A protein surface crowded with charges of both signs is a demanding thing to recognize, because each polar group that a binder buries gives up water and needs a partner in exchange. The site considered here, on a DUF2507 domain-containing protein from Bacillaceae, is such a surface. A lysine-rich strand and loop lie near a helix bearing glutamates, with hydrophobic side chains among them. The binder is an antibody Fv.

The target sequence is: MVRETNQFGYDLIRNDVLKDVLGKEHDSILYWIGKSLARKYPTSTIEELISFFEEANWGLLSRTKEKKNMQMFELTGPWMVKGDERCYQLEAGFLAQQLESWYNCIAGATYSAKKQVIHITVELDRKDQII

The starting Fv is: VH: QVQLVQSGAEVKKPGSSVKVSCKASGYDFDDYSMHWVRQAPGQGLEWIGYIVPFFGKTEYNQKFKDKATITADESTNTAYMELSSLRSEDTAVYYCARYDNALDYWGQGTLVTVSS VL: DIQMTQSPSTLSASVGDRVTITCSASSSIANVHWYQQKPGKAPKLLIYTTYNLYSGVPARFSGSGSGTEFTLTISSLQPDDFATYYCHQTYRAPYTFGQGTKVEVK

The predicted pose of the binder on its target:
């Protein structure tokens, strides 16, 4: 984390309040909210994206693969330990929308947790863009 | 079996230019960024920049922005780096390396010697 | 720019020793990568994304760390391990290397 924050207060909103408010559609709604946030806070470069994640206290974002139809990211933070209950669909939707804007294509993102790291995969649908 | 084969050693005069090639095989050249790293005699490693061949996208270390020009030819699976206005301080081994999570495959290096 | 500082710069060791090399970043980064280089040869990837052993690298090599402090450990030094080791960050451009740590025969 770049700035010291009240971890409990943030987790209360992120993990408990949002889950209660959004109900059974919590994960899918977070994904679409992430895409909405990306349209409100557009980025043009990987450096801007990394800075947004730091400022938002979403963690340290690293792009690990940059392929024509897919990009992969790793996200780390001190809260990403055993027992982490956070849903990362918010970050996934944000990344998907930013890459849609960067590459003018449709994109979808998924994530998985492994060894205290969140792995986010963004798949890009480029076929209409080439022809 | 990924392989990166670089062009041979060059001896150049100050003020001239050199173009180093890096021919890739064994993988989809378009999908992976190609990085360039230099090592001056007795010194450490220094990152120069990269290209993503499919996008034509480049990024440079600001230190080398006016020195190096990185290009790629997808039809021959070859990346190039041109160094301009050569000075004696540019004497180094220049490596190409593929990025996949890290720099996982490296070329053998190209020694560029700049002497009067 | 993110400066990567390795410690020590030179390390004298004997076969069988446990060797630890540290790498400090000037600001928090997500991961480091570790490379081995022998004289006259290109660097070889040992560990990527802090913890992951690259294919074909012996199990005596391991990596750890987070934030600004990262380590490479060789649990029992072998004759083939006398070389120079570099850490590397690809979090923010320019993608800087540490200055290197030379591991040499005691």
């Amino acid at each position: 984390m770049v700035r010291e924050t009240n971890q409990f207060g943030y987790d209360l909103i992120r993990n408990d309040v949002l889950k209660d408010v959004l109900g059974k559609e919590h994960d899918s709604i977070l994904y679409w909210i992430g895409k909405s946030l990306a349209r409100k806070y557009p980025t043009s470069t990987i450096e801007e994206l990394i800075s947004f994640f730091e400022e938002a206290n979403w963690g340290l974002l690293s792009r690990t693969k940059e392929k024509k139809n897919m990009q992969m990211f790793e996200l780390t933070g001190p809260w990403m330990v055993k027992g982490d209950e956070r849903c990362y669909q918010l970050e996934a939707g944000f990344l998907a929308q930013q890459l849609e804007s960067w590459y003018n294509c449709i994109a979808g993102a998924t994530y998985s947790a492994k060894k205290q790291v969140i792995h986010i995969t963004v798949e890009l649908d480029r076929k209409d863009q080439i022809i | 079996q990924v392989q990166l084969v670089q062009s041979g050693a060059e001896v150049k005069k100050p003020g001239s230019s050199v173009k180093v090639s890096c021919k890739a095989s064994g993988y989809d050249f378009d999908d992976y960024s190609m990085h360039w790293v230099r090592q001056a005699p007795g010194q450490g490693l220094e990152w120069i920049g990269y290209i993503v061949p499919f996008f034509g996208k480049t990024e440079y270390n600001q230190k080398f922005k006016d020195k190096a020009t990185i290009t790629a030819d997808e039809s021959t699976n070859t990346a190039y780096m041109e160094l301009s206005s050569l000075r004696s301080e540019d004497t180094a081994v220049y490596y190409c390396a593929r990025y996949d999570n890290a720099l996982d495959y490296w070329g053998q290096g190209t020694l560029v010697t700049v002497s009067s | 720019d993110i400066q990567m500082t390795q410690s020590p710069s030179t390390l004298s060791a004997s076969v069988g020793d446990r060797v630890t090399i540290t790498c400090s970043a000037s600001s928090s980064i997500a991961n480091v990568h570790w490379y081995q280089q022998k004289p006259g040869k290109a660097p070889k990837l040992l560990i990527y994304t802090t913890y992951n052993l690259y294919s074909g690298v012996p199990a005596r090599f391991s990596g750890s760390g987070s934030g600004t402090e990262f380590t490479l450990t060789i649990s029992s030094l072998q004759p083939d391990d006398f070389a120079t080791y570099y850490c590397h960050q690809t979090y923010r451009a320019p993608y800087t290397f540490g200055q290197g740590t030379k591991v040499e025969v005691k």

Binder residues are marked HC or LC for heavy or light chain, and unmarked residues belong to the target. Numbering runs sequentially along each chain. All structures, and all judgments of whether binding rises, falls or holds, come from computation rather than measurement. Each trial is compared with the parent sequence, the best design up to that point.

The first trial combines LC N31W in CDR-L1 with LC R92K in CDR-L3, and the modelled interaction gets much weaker. In the parent sequence, LC N31 hydrogen-bonds to target E74, while LC R92 rests against I50, hydrogen-bonds to S51 and forms a salt bridge with E54. The variant has no reliable pose, so neither its contacts nor the share of each substitution can be established. Both are dropped.

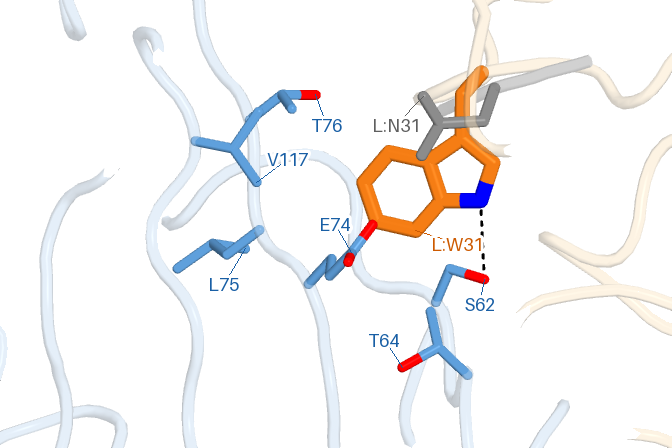
LC N31W is shown near target S62, T64 and E74, with the old side chain gray, the new one orange and target residues blue. Dashes in these pictures mark polar contacts in a single prediction; only those that persist from model to model count as bonds in the text.

LC Y91W, in CDR-L3, gives a far poorer predicted binder. The tyrosine lies against target I50, L60 and L61 and offers its hydroxyl to E54. With tryptophan, the complex cannot be modelled with confidence, perhaps because the larger ring does not fit between helix and strand.

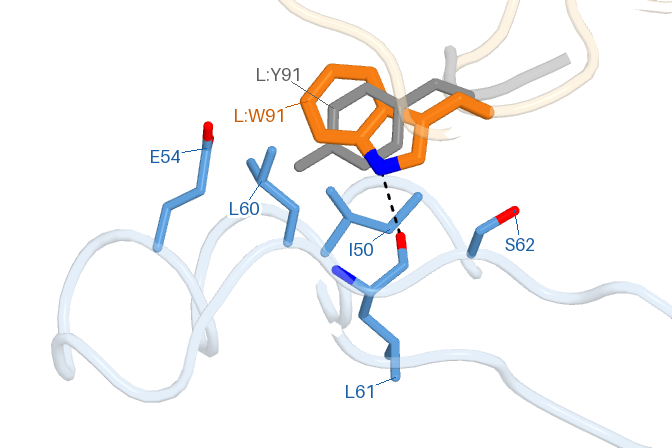
LC Y91W is shown with target I50, E54, L60 and L61.

At the same position, LC Y91V is predicted to improve binding. Valine gives up the hydrogen bond and only grazes I50, L61 and S62, but contacts appear elsewhere: LC S28 meets L60, LC T49 hydrogen-bonds to E74, and LC Y51 reaches V117. The smaller side chain may let the light chain settle differently. LC V91 enters the parent sequence.

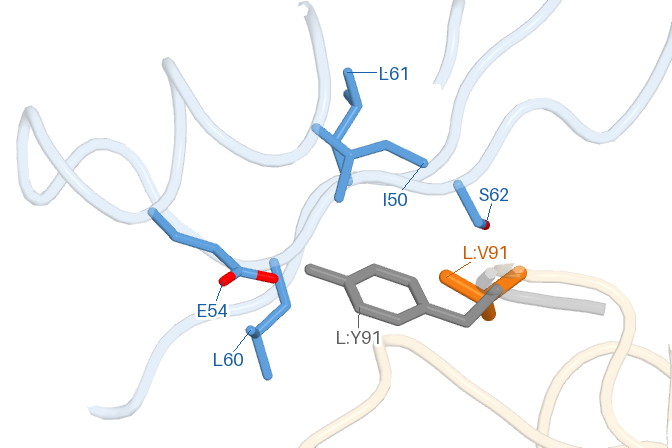
LC Y91V is shown with target I50, L61 and S62.

The substitution HC F55L, in CDR-H2, is computed to be favorable and is carried forward. Phenylalanine lies against target Y103 and R126, whereas leucine only brushes E66 and Y103. HC F54 gains contact with K67 and HC Y99 hydrogen-bonds to the backbone of R63, although HC D31 loses its packing against K68. Any benefit seems to come through these neighboring adjustments.

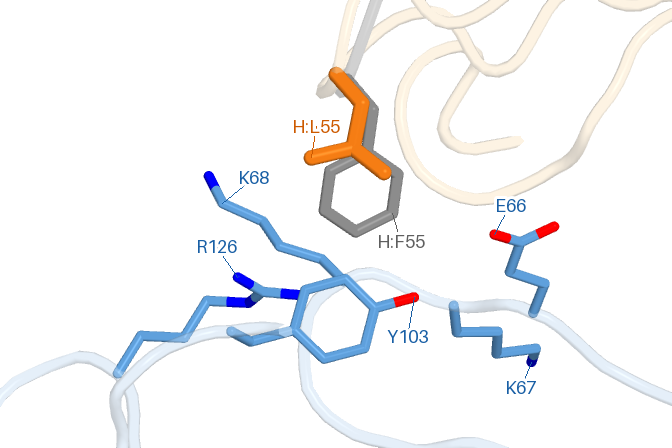
HC F55L is shown with target E66, Y103 and R126.

With HC P53I and HC F54W together, the modelled interaction gets stronger, and both join the parent sequence. HC position 53 has no persistent target contact with either residue. Phenylalanine at HC 54 touches K67 and K68, while tryptophan also covers Y103 and R126 and hydrogen-bonds to the backbone of E66. HC V52 now meets E66, and HC D31 regains K68. An indole suits such a site, offering an NH donor and a broad face for lysine and arginine chains, but replacing proline may also reshape the loop, so the credit cannot be divided.

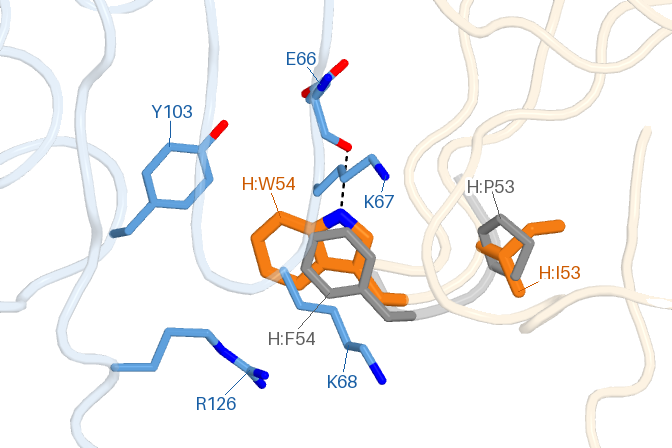
HC F54W and HC P53I are shown with target E66, K67, K68, Y103 and R126.

The reversion LC V91Y scores level with the parent sequence, which keeps valine. Tyrosine recovers its packing on I50, L60 and L61 and its bond to E54. LC A30 gains a backbone hydrogen bond to T76 but leaves L61, and LC S28 leaves L60. The two arrangements appear to trade evenly, so valine's earlier advantage may depend on the surrounding sequence.

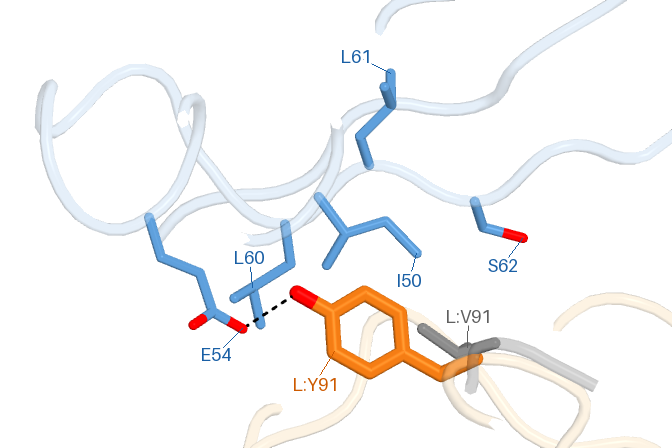
LC V91Y is shown with target I50, E54, L60 and L61.

HC W54E is predicted to impair binding severely. Glutamate might seem a natural partner for this basic patch, yet it only touches K68, without a salt bridge, and loses the indole's other contacts. HC D28, HC D30 and HC D31 also lose interactions with K68. Broad coverage appears more valuable here than another negative charge.

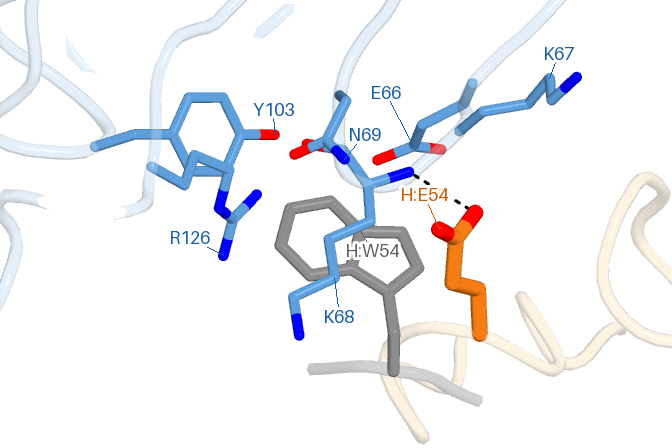
HC W54E is shown with target E66, K67, K68, Y103 and R126.

Pairing LC S28N with LC N31L in CDR-L1 makes a much poorer predicted binder. LC position 28 touches L60 either way. LC N31 by now hydrogen-bonds to both S62 and E74, and leucine covers these polar groups without satisfying them, a plausible cost though not an isolated one. Contacts from HC D28 and HC D30 to K68, and from LC A30 to L61, also disappear.

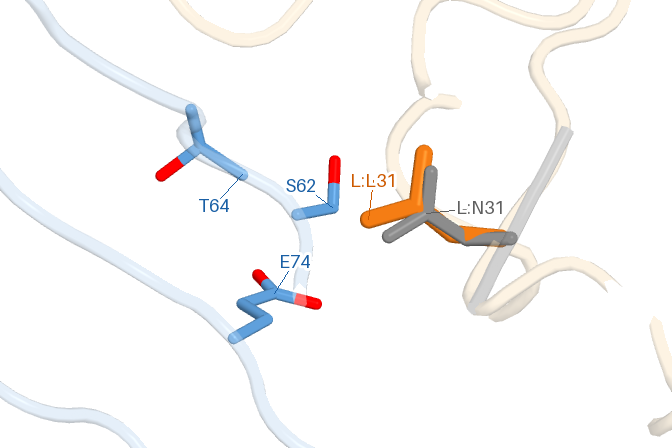
LC N31L is shown with target S62, T64 and E74.

HC D100Y, in CDR-H3, scores far below the parent sequence. The aspartate forms a salt bridge with target K65, and the tyrosine variant yields no dependable structure. Loss of the charge pair, added bulk or both could be responsible.

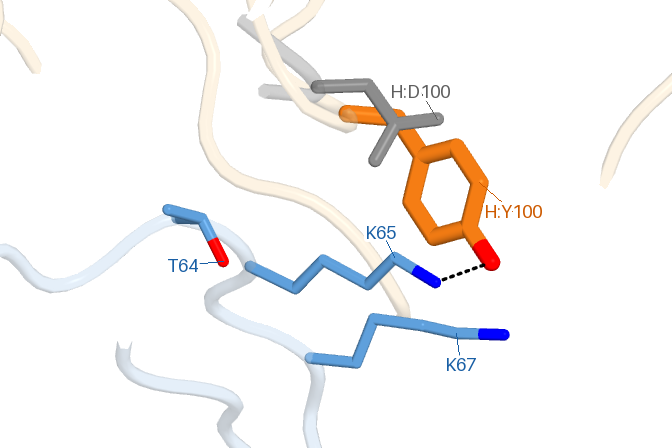
HC D100Y is shown with target T64, K65 and K67.

The substitution LC R92Y is computed to be unfavorable. Tyrosine preserves the packing against I50 but loses the hydrogen bond to S51 and the salt bridge with E54. Arginine probably suits this helix because its aliphatic stem and charged tip serve both kinds of neighbor.

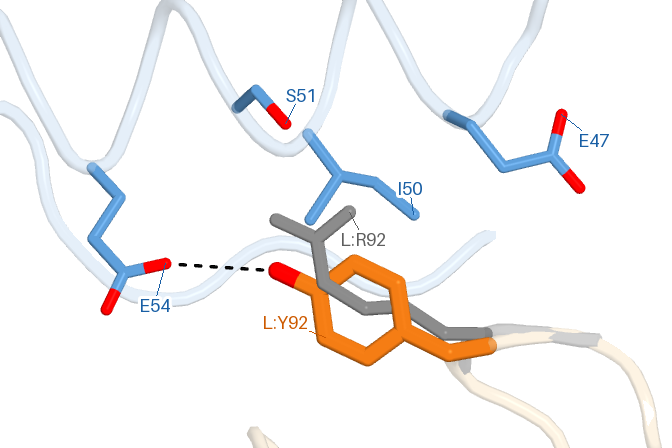
LC R92Y is shown with target I50, S51 and E54.

When LC Y51T in CDR-L2 accompanies LC V91R, the modelled interaction gets far weaker. The original residues make only light contacts, LC Y51 with V117 and LC V91 with I50, L61 and S62. No credible pose emerges for the variant. A long, charged side chain may be awkward among the hydrophobic neighbors of LC 91, but the threonine could also contribute.

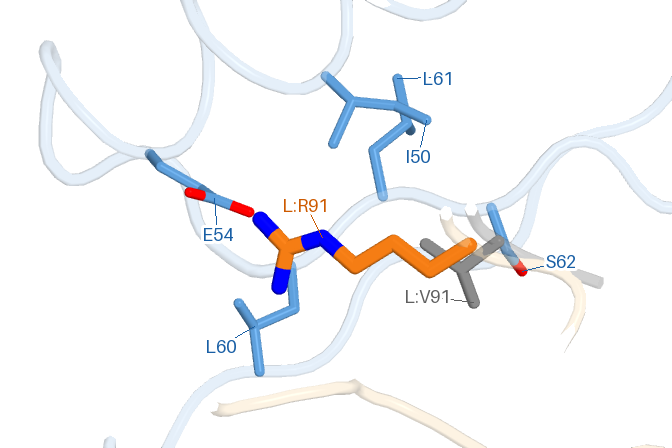
LC V91R is shown with target I50, E54, L60 and L61, the variant being laid onto the earlier design's pose.

LC V91P is predicted to impair binding. Proline sits against S62, as LC A30 now does, but lacks valine's glancing contacts with I50 and L61. Smallness alone is evidently insufficient, and proline's constrained backbone may disturb the loop.

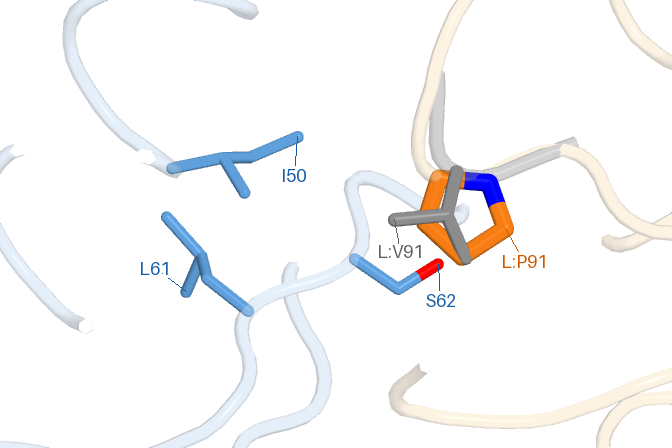
LC V91P is shown with target I50, L61 and S62.

HC Y99H, in CDR-H3, leaves predicted binding about the same and is not adopted. Tyrosine hydrogen-bonds to the R63 backbone and lies against T64, whereas histidine merely skims T64. A new salt bridge between HC D31 and K67 may offset the loss.

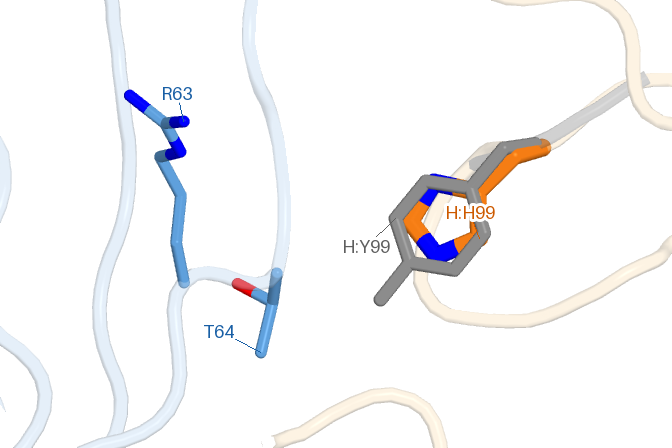
HC Y99H is shown with target R63 and T64.

The combination of HC L55F and HC N101Q scores below the parent sequence. Either residue at HC 55 contacts Y103, and glutamine keeps the main-chain hydrogen bond from HC 101 to T64 while adding packing on T64 and K65. However, HC Y99 loses its bond to R63, HC D30 leaves K68, and LC A30 shifts from L61 to S62. The result agrees with the earlier preference for leucine, without isolating either substitution.

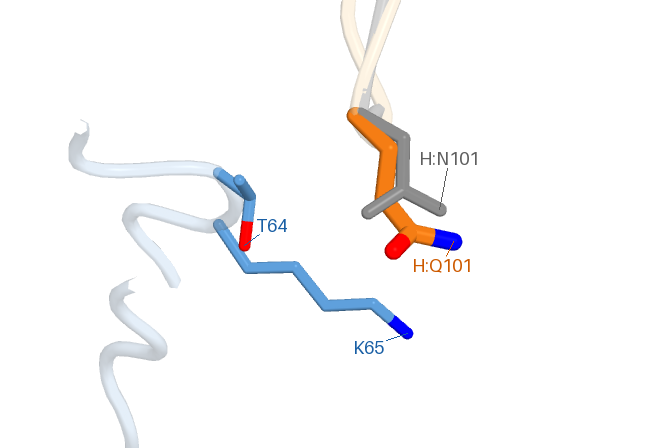
HC N101Q is shown with target T64 and K65.

HC N101D is computed to be roughly neutral, so asparagine stays. The main-chain bond to T64 persists, and aspartate adds a salt bridge with K65. Since HC D100 already pairs with that lysine, another carboxylate may barely repay the cost of shedding its water.

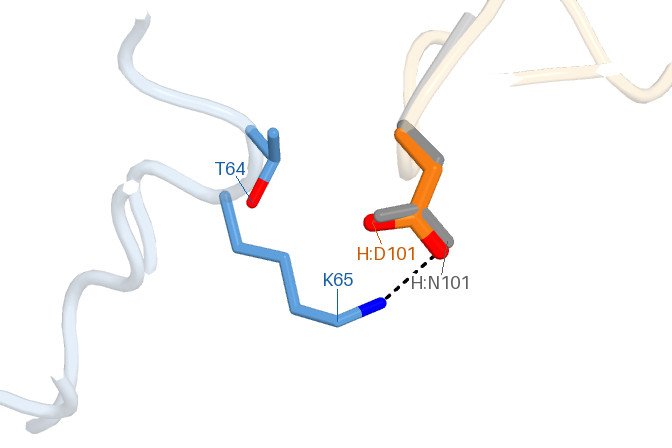
HC N101D is shown with target T64 and K65.

With LC N31Y, the Fv is a far poorer predicted binder. Asparagine hydrogen-bonds to S62 and E74, while tyrosine leaves the model without a trustworthy pose. This substitution stands alone, and together with the tryptophan and leucine variants it suggests that the position needs a compact polar group.

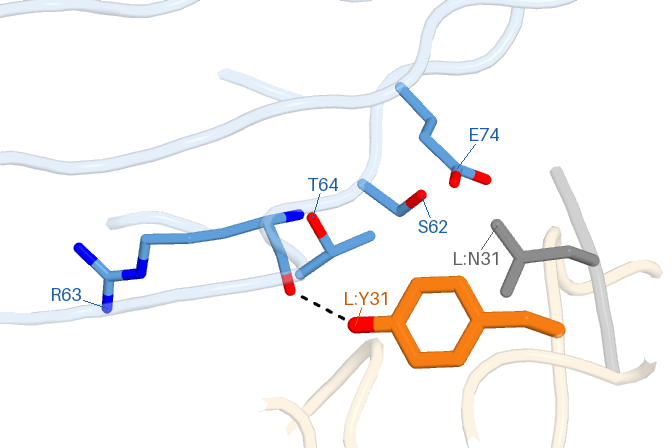
LC N31Y is shown with target S62, T64 and E74.

HC V52L together with LC I29V is predicted to impair binding. HC 52 still contacts E66, and LC 29 still grazes L60. Elsewhere, the salt bridge from HC D28 to K68 and the hydrogen bond from HC W54 to the E66 backbone are lost, which may outweigh the relief of separating HC K57 from the like-charged R63. Neither substitution is kept.

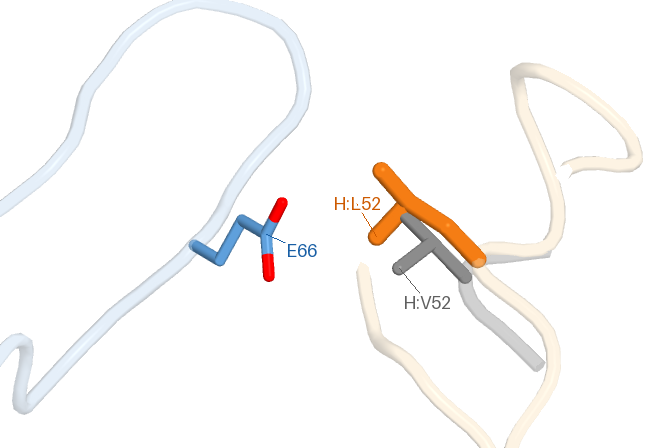
HC V52L is shown with target E66.

The best design overall carries LC Y91V, HC F55L, HC P53I and HC F54W. It is a far better predicted binder than the starting Fv, and its interface is modelled with confidence.

Its sequence is: VH: QVQLVQSGAEVKKPGSSVKVSCKASGYDFDDYSMHWVRQAPGQGLEWIGYIVIWLGKTEYNQKFKDKATITADESTNTAYMELSSLRSEDTAVYYCARYDNALDYWGQGTLVTVSS VL: DIQMTQSPSTLSASVGDRVTITCSASSSIANVHWYQQKPGKAPKLLIYTTYNLYSGVPARFSGSGSGTEFTLTISSLQPDDFATYYCHQTVRAPYTFGQGTKVEVK

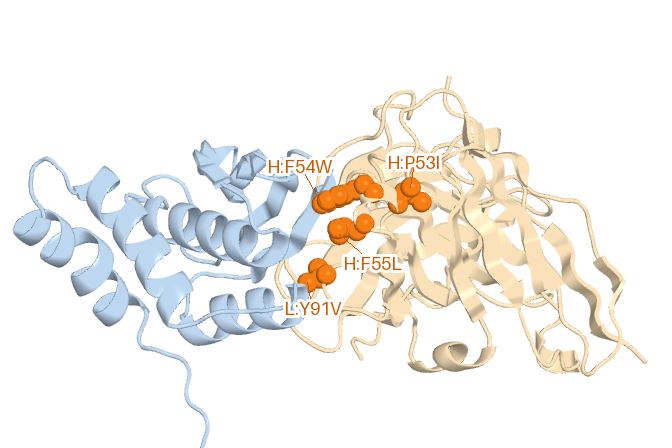
The final complex is shown with the target pale blue, the binder pale orange and the side chains that differ from the start as orange spheres.

For this target, the predictions favor a broad aromatic side chain at HC 54, with tryptophan spanning K67, K68, Y103 and R126 and bonding to the E66 backbone, flanked by HC I53 and HC L55. They favor aspartate at HC 100 opposite K65, a compact hydrogen-bonding residue at LC 31 for S62 and E74, and arginine at LC 92 for I50, S51 and E54. The CDR-H1 aspartates around K68 and the main-chain bond from HC 101 to T64 complete the modelled interface. There is some latitude at LC 91 (valine or tyrosine), HC 99 (tyrosine or histidine) and HC 101 (asparagine or aspartate).

The predictions argue against bulky or hydrophobic residues at LC 31, tryptophan, proline and possibly arginine at LC 91, and tyrosine in place of the charges at HC 100 and LC 92. They also discourage trading the HC 54 ring for a carboxylate: on this highly charged surface, preserving the existing charge pairs appears to matter more than adding new ones.